The target was a bacterial stress protein: MFRHIVLLAWTADATAEQKADAAAQLAKLPGAIPEIRHYEIGVDAGVNEGNHDLAVVADFDDVDGYLVYRDHPAHLAVITDYLKPILATRAAVQHQL

The starting antibody Fv, numbered sequentially along each chain, was: VH: QVQLVESGGGVVRPGRSLRLSCAASGFTISDYTMNWVRQAPGKGLEWVAYIYRINGEIYYRDSVKGRFTISRDDSKNTLYLQMNSLRTEDTAVYYCARSHSGYGLEVYSEFGMAVWGLGTTVTVSS VL: DIVMTQSPLSLSVTPGEPASISCRSSQSLQDFGFLNFLDWYLQKPGHSPQLLIYLNKFRASGVPDRFSGSGSGTEYTLKISRVEAEDVGVYYCMQSEDFPYTFGQGTKLEIK

Folding the sequences together gives this model.
Amino acid sequence: MFRHIVLLAWTADATAEQKADAAAQLAKLPGAIPEIRHYEIGVDAGVNEGNHDLAVVADFDDVDGYLVYRDHPAHLAVITDYLKPILATRAAVQHQL
Amino acid sequence: QVQLVESGGGVVRPGRSLRLSCAASGFTISDYTMNWVRQAPGKGLEWVAYIYRINGEIYYRDSVKGRFTISRDDSKNTLYLQMNSLRTEDTAVYYCARSHSGYGLEVYSEFGMAVWGLGTTVTVSS
Amino acid sequence: DIVMTQSPLSLSVTPGEPASISCRSSQSLQDFGFLNFLDWYLQKPGHSPQLLIYLNKFRASGVPDRFSGSGSGTEYTLKISRVEAEDVGVYYCMQSEDFPYTFGQGTKLEIK
């Protein structure tokens, strides 16, 4: 199993609706991309200052499954229409399970 | 058939106004991000204006900001460019162009200006 | 504004031979770790522009696989593996990383 983890932080001027739309569109990806074997999305709980705003964890059979997801039109649409307009920072790590 | 047809071009003197129309058929214009792109005689392409499908947010190039207004009329399935205070440097062929869509569950399409009209010519000269 | 610079501004190619067109941006167009917000357009003589490549990687519908995009960051190349007569026209790169969107100045391709 191959795990992809991404943390997203929104710009200061992102609206609550824009943030909610971004999370909602990301949550639809497992239904569109069968290579996603496990998928979790979480809004930061706000306990510590300096946390990112949203976490995504996606699991695939292997790197090739991740690459299909990465370049999938559904994923690209969420990035361009919902993430790019409001994204301040992104961090990612990928590892074997 | 997906089609974009521009109209409203013409010859006008500096300082005058024109309204360009772009009639869309074969798709619902409000489902797509729409653009105006122009090309001066013998010159390259220049992006002019953009109306974003999701929130209707509008962007202009600086040289037209305050003079040009992009809008759409969903009941007529038509994109507009109102051009006020025209200058000789606005002389160009004006194209409307359709970018990617948010079709319901089948939203995932090409991420560039994949559909273009034939253009309408605007000439601003004294 | 992000300035897009194409080279060469014109080229003449024998049918069946490869061609390459370079596009340089004044700022990085790379985002999300893997995407480059750079499109390629062809304007054939007497026609409206047509999309060839979007996000520097994906061919538009109906575009032959002899067209490909490469590069990242600030340096991009459109490659045509075997030029055909219908490839004549002016090629433009365009960045969609930041507003205003901006085109390169164009590269005229002619058949020799």

All structures and effects on binding were computed by a prediction model, not measured.

Trial 1 introduced VL p.Phe32His in CDR-L1, where the phenylalanine lay against target Ile79, Leu83, Lys84 and Leu87. After this mutation, the binder was predicted to bind more loosely, so the starting design remained the reference. Histidine kept only the Leu87 contact and added a hydrogen bond to the backbone of target Ala88. A polar ring probably suited this largely hydrophobic patch less well.

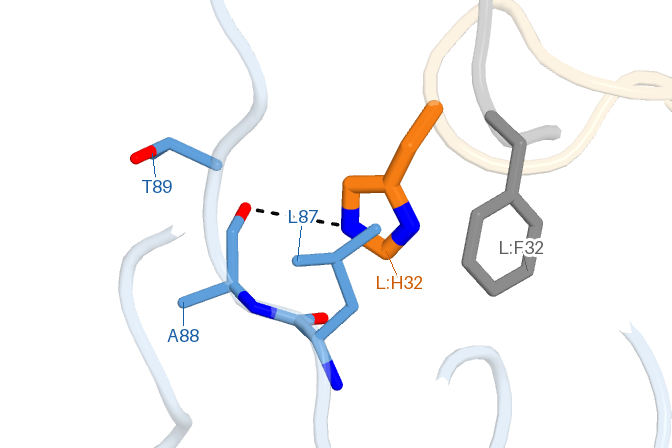
VL p.Phe32His near target Leu87, Ala88 and Thr89, with the old binder overlaid on the new pose (old side chain gray, new orange, target residues blue). These views use one predicted model apiece and draw its polar contacts as dashes; only those that persist from model to model count as bonds in the text.

Trial 2 combined VH p.Ile54Val + p.Phe111Val. Ile54 in CDR-H2 had touched target Asp81 and Tyr82, and Phe111 in CDR-H3 had covered target Leu76, Ala77 and Thr80. In this variant, the modelled interaction was roughly preserved, and the reference stayed. Val54 kept the same partners, while Val111 reached only Thr80. New contacts, from VH Arg53 to target Tyr82 and from VL Leu55 to target Leu76, may have compensated.

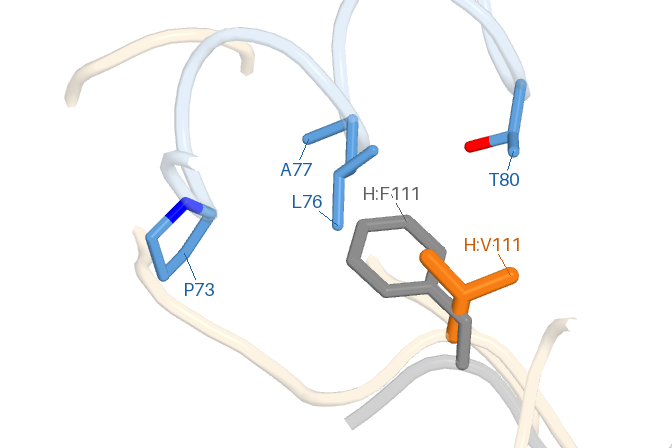
VH p.Phe111Val beside target Pro73, Leu76, Ala77 and Thr80.

Trial 3 made VL p.Asp31Leu, replacing a CDR-L1 aspartate that formed a salt bridge with target Lys84. The variant was predicted to associate more readily and became the reference. Leucine rested against Lys84, which also lost its salt bridge to VL Glu97. Exposed charge pairs often yield little once the cost of shedding water is paid, so covering the lysine's hydrocarbon stem may have been worth more.

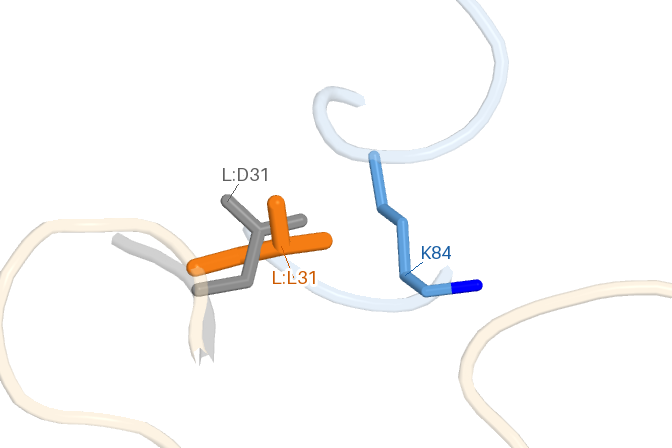
VL p.Asp31Leu beside target Lys84.

Trial 4 tested VH p.Phe111Val alone, again removing the ring from target Leu76, Ala77 and Thr80. The reference was predicted to remain the better binder. Valine touched only Thr80, VL Phe37 lost its contact with that threonine, and VH Tyr52 lost a hydrogen bond to target Asp81. Valine was probably too short, a cost that the accompanying mutation or the different background may have masked in trial 2.

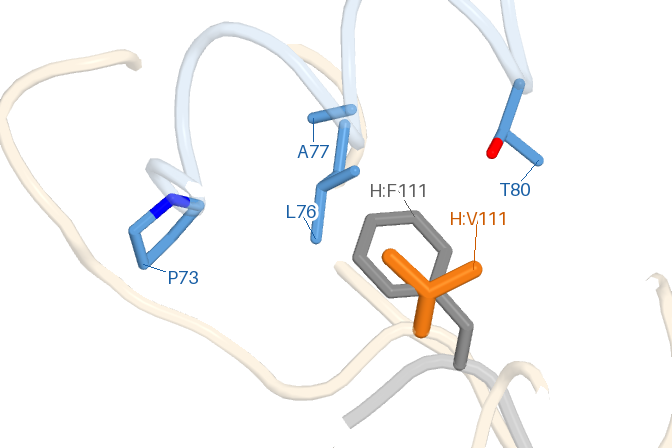
VH p.Phe111Val with target Pro73, Leu76, Ala77 and Thr80.

Trial 5 paired VL p.Phe32Ile + p.Leu35Phe. In the reference, Phe32 spanned target Ile79, Leu83, Lys84, Leu87 and now Arg90, to which its backbone hydrogen-bonded. Leu35 touched target Leu76 and Ile79. After these mutations, predicted binding was far looser, and neither was kept. Ile32 retained only packing against Arg90, while Phe35 kept the leucine's partners and neighbouring VL Phe34 lost target Leu76. Lost coverage and crowding could both have contributed.

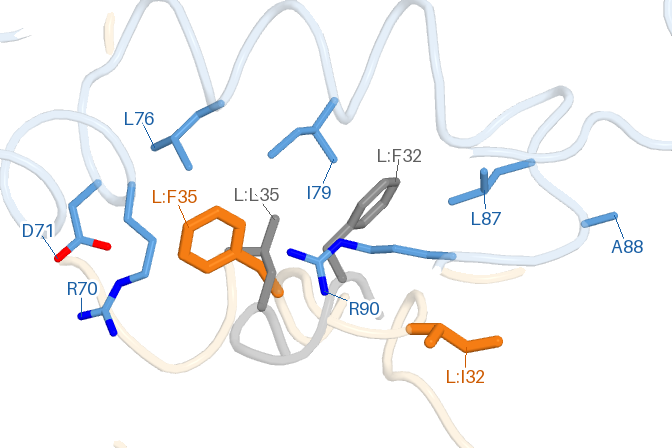
VL p.Phe32Ile + p.Leu35Phe among target residues including Leu76, Ile79, Leu87 and Arg90.

Trial 6 made VL p.Phe58Ile in CDR-L2, where the ring lay on target Asp71 and Leu76. In this variant, the computed interaction was weakened, and the reference stood. Isoleucine only grazed Leu76, and the salt bridge from VL Lys57 to target Asp71 disappeared. The smaller side chain apparently could not span the same surface.

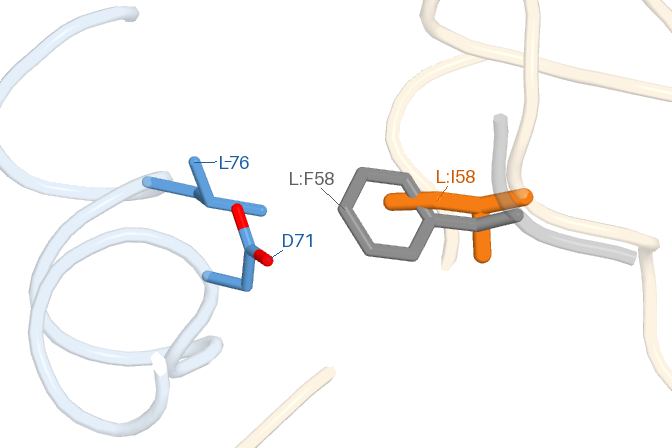
VL p.Phe58Ile beside target Asp71 and Leu76.

Trial 7 joined VH p.Tyr108Leu + VL p.Phe32Pro. Tyr108 in CDR-H3 had touched target Pro73, and Phe32 had covered the target patch running from Ile79 to Arg90. The variant was predicted to associate less readily and was set aside. Leu108 found no lasting partner, Pro32 scarcely reached Arg90, and VL Phe34 lost target Arg70 and Leu76. Proline may have distorted CDR-L1 as well as removing a ring, though this trial could not separate the mutations.

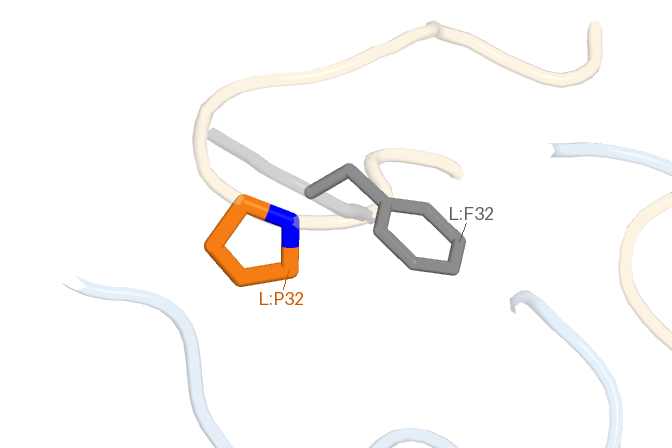
VL p.Phe32Pro, with the old binder overlaid on the new pose and no target residue near enough to draw.

Trial 8 changed the tyrosine on target Pro73 by itself, with VH p.Tyr108Val. The variant was predicted to roughly match the reference, which was retained. Valine made no stable contact with the target. The Pro73 contact therefore seemed dispensable, pointing to VL Pro32 as the likelier problem in trial 7.

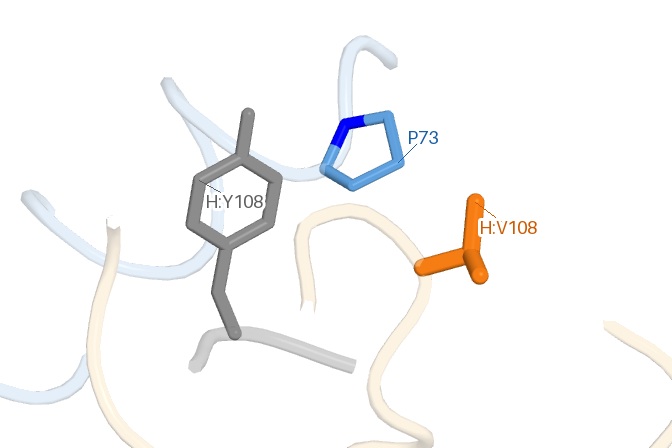
VH p.Tyr108Val near target Pro73, with the old binder overlaid on the new pose.

Trial 9 introduced VH p.Tyr52Phe + p.Arg53Tyr in CDR-H2. Tyr52 had leaned on target Asp81 and hydrogen-bonded to it, whereas Arg53, initially its salt-bridge partner, by now only brushed it. After these mutations, the binder was expected to bind more tightly, and both entered the reference. Both rings lay against Asp81, with Tyr53 now supplying a hydrogen bond. Aromatic packing that left the carboxylate a polar partner may have helped, but neither mutation could be credited from this trial alone.

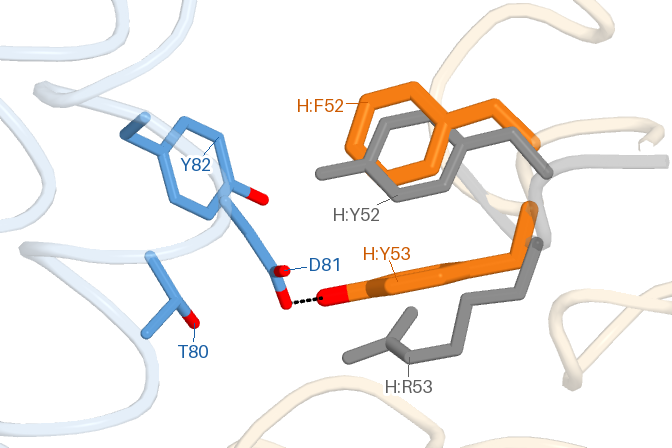
VH p.Tyr52Phe + p.Arg53Tyr beside target Thr80, Asp81 and Tyr82.

Trial 10 made VH p.Ile54Tyr, enlarging the residue that sat on target Asp81 and Tyr82. In this variant, the predicted interaction was weakened, so isoleucine stayed. Tyrosine kept Tyr82 and reached target Asp21 with packing and a hydrogen bond, but gave up Asp81. The new partner apparently did not repay that loss.

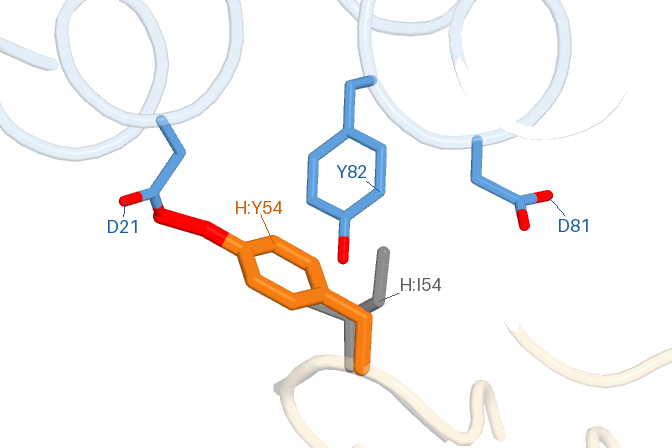
VH p.Ile54Tyr beside target Asp21, Asp81 and Tyr82.

Trial 11 made VL p.Phe37Tyr, adding a hydroxyl to a CDR-L1 ring that touched target Thr80 and Lys84. The variant was computed to associate more readily and became the reference. Tyrosine preserved the packing and hydrogen-bonded to Thr80. The gain probably came from adding a polar contact without surrendering the existing fit.

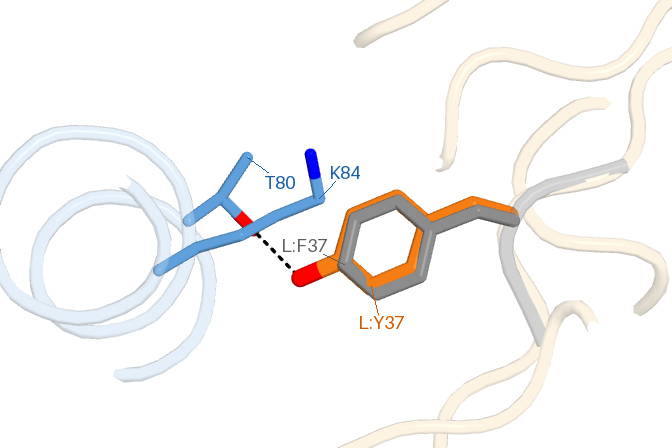
VL p.Phe37Tyr beside target Thr80 and Lys84.

Trial 12 returned to the ring on target Asp71 and Leu76 with VL p.Phe58Leu. The prediction left the reference as the better binder. Leucine, like isoleucine, made only glancing contact with Leu76. No neighbouring salt bridge was lost this time, suggesting that the ring's own packing mattered.

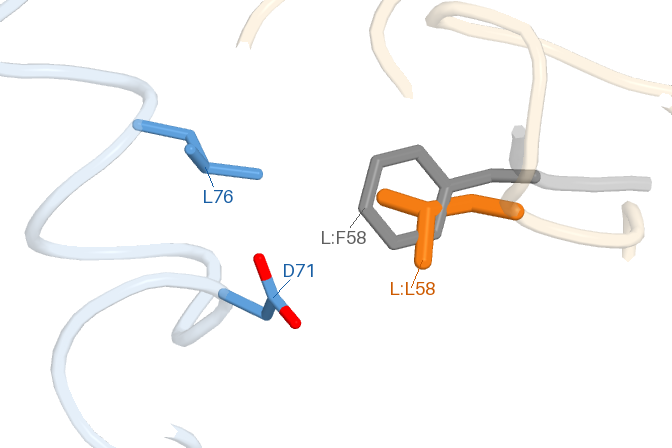
VL p.Phe58Leu beside target Asp71 and Leu76.

Trial 13 combined VH p.Phe111Gln + VL p.Tyr37Glu. Phe111 had covered target Leu76, Ala77 and Thr80, while Tyr37 had touched target Lys84 and hydrogen-bonded to Thr80. After these mutations, modelled binding was looser, and both were dropped. Gln111 hydrogen-bonded to Thr80 but left Leu76 and Ala77, and Glu37 formed a salt bridge with Lys84 but left Thr80. VL Phe32 also lost part of its hold. Together, the polar contacts seemed a poor exchange for aromatic packing.

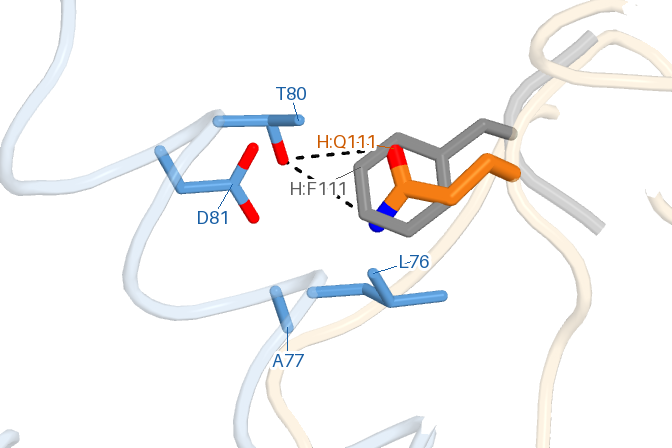
VH p.Phe111Gln beside target Leu76, Ala77, Thr80 and Asp81.

Trial 14 repeated VH p.Ile54Tyr, now with VL Tyr37 present and the isoleucine still against target Asp81 and Tyr82. In this variant, the computed interaction was weakened, and the reference held. Tyrosine again traded Asp81 for target Asp21, supporting the idea that a compact side chain fitted here better.

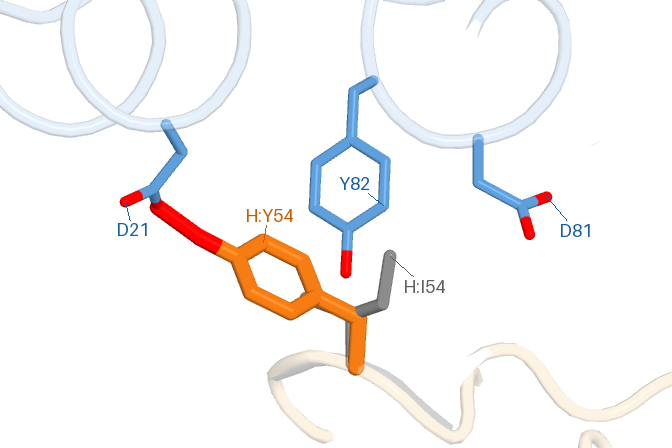
VH p.Ile54Tyr with target Asp21, Asp81 and Tyr82.

Trial 15 placed VH p.Phe111Leu at the site facing target Leu76, Ala77 and Thr80. The variant was predicted to associate about as readily as the reference and was not adopted. Leucine lost Ala77 but held Thr80 and Leu76, the latter of which valine and glutamine had missed. Hydrophobic reach thus seemed more important here than aromaticity.

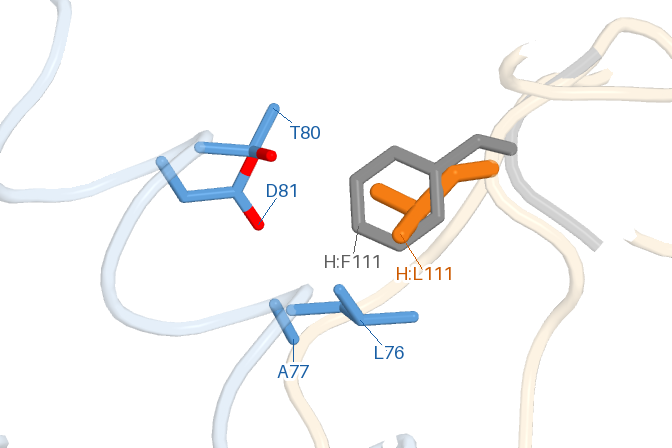
VH p.Phe111Leu beside target Leu76, Ala77, Thr80 and Asp81.

Trial 16 made VL p.Gly33Asp at a CDR-L1 glycine that only skimmed target Arg90. The reference was expected to bind better and was kept. Aspartate formed no stable contact despite the nearby positive charge. VL Glu97 regained its salt bridge with target Lys84, but VL Phe32 lost target Leu83, Lys84 and the hydrogen bond to Arg90. Glycine probably allowed a loop shape that seated the adjacent ring.

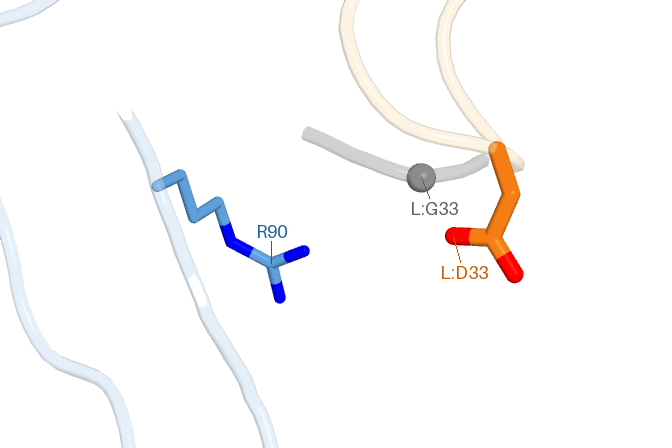
VL p.Gly33Asp near target Arg90.

Trial 17 made the reversion VH p.Tyr53Arg, where tyrosine had rested on target Asp81 and hydrogen-bonded to it. After this mutation, the binder was predicted to bind much as before, and tyrosine stayed. Arginine lay against Asp81 and formed a salt bridge with it. Either partner seemed adequate, hinting that VH Phe52 mattered more in trial 9, although the background had since changed.

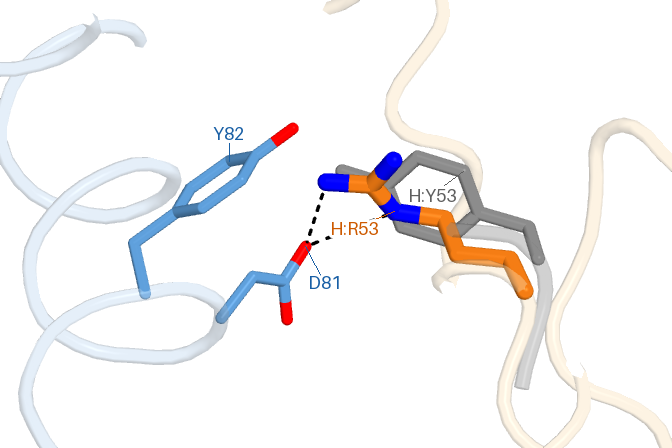
VH p.Tyr53Arg beside target Asp81 and Tyr82.

Trial 18 made VL p.Phe34Ser, replacing a CDR-L1 ring nestled among target Arg70, His75, Leu76 and Ile79. In this variant, the modelled interaction was weakened, and the mutation was discarded. Serine hardly reached even Arg70. A new contact between VH Tyr103 and target Ala32 apparently could not offset the uncovered surface.

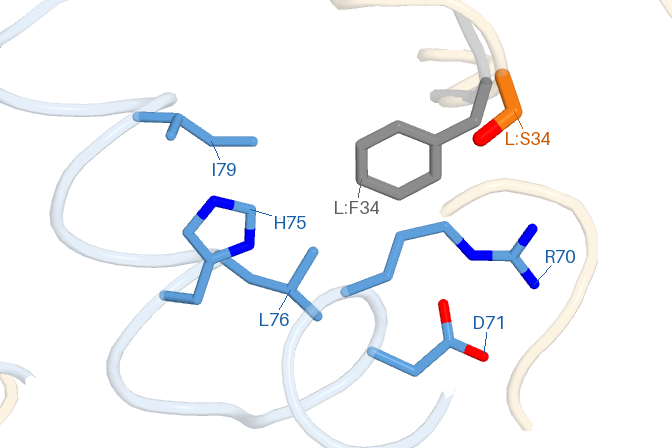
VL p.Phe34Ser beside target Arg70, Asp71, His75, Leu76 and Ile79.

The best design overall carried VH p.Tyr52Phe + p.Arg53Tyr and VL p.Asp31Leu + p.Phe37Tyr. It was predicted to bind far better than the starting design, with a confidently modelled interface.

Its sequence was: VH: QVQLVESGGGVVRPGRSLRLSCAASGFTISDYTMNWVRQAPGKGLEWVAYIFYINGEIYYRDSVKGRFTISRDDSKNTLYLQMNSLRTEDTAVYYCARSHSGYGLEVYSEFGMAVWGLGTTVTVSS VL: DIVMTQSPLSLSVTPGEPASISCRSSQSLQLFGFLNYLDWYLQKPGHSPQLLIYLNKFRASGVPDRFSGSGSGTEYTLKISRVEAEDVGVYYCMQSEDFPYTFGQGTKLEIK

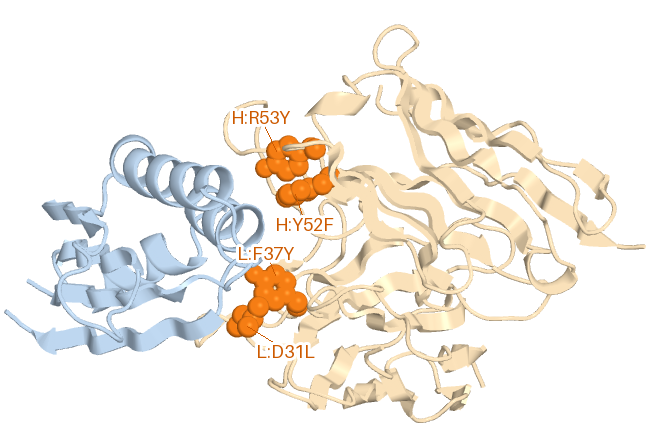
The whole final complex, with the target pale blue, the binder pale orange and side chains that differ from the start as orange spheres.

The predictions favored a binder that covered the target's helical surface from Arg70 to Leu83, and the adjoining Lys84, Leu87 and Arg90, with large nonpolar side chains. In VL, that meant phenylalanine at 32, 34 and 58, with glycine retained at 33. Leucine was preferred to aspartate at VL 31 against target Lys84, and tyrosine at VL 37 combined packing with a hydrogen bond to target Thr80.

In VH, the predictions favored surrounding target Asp81 with phenylalanine at 52, a hydrogen-bond donor such as tyrosine or arginine at 53, and a compact hydrophobic residue at 54. VH His100 also hydrogen-bonded to that aspartate but was never varied. VH 111 was best served by phenylalanine or leucine, long enough to reach target Leu76, whereas VH 108 could do without its ring. The changes to avoid, by these predictions, were replacing the VL rings with smaller or charged residues, putting aspartate at VL 33 or tyrosine at VH 54, and giving up established packing to gain a hydrogen bond or salt bridge.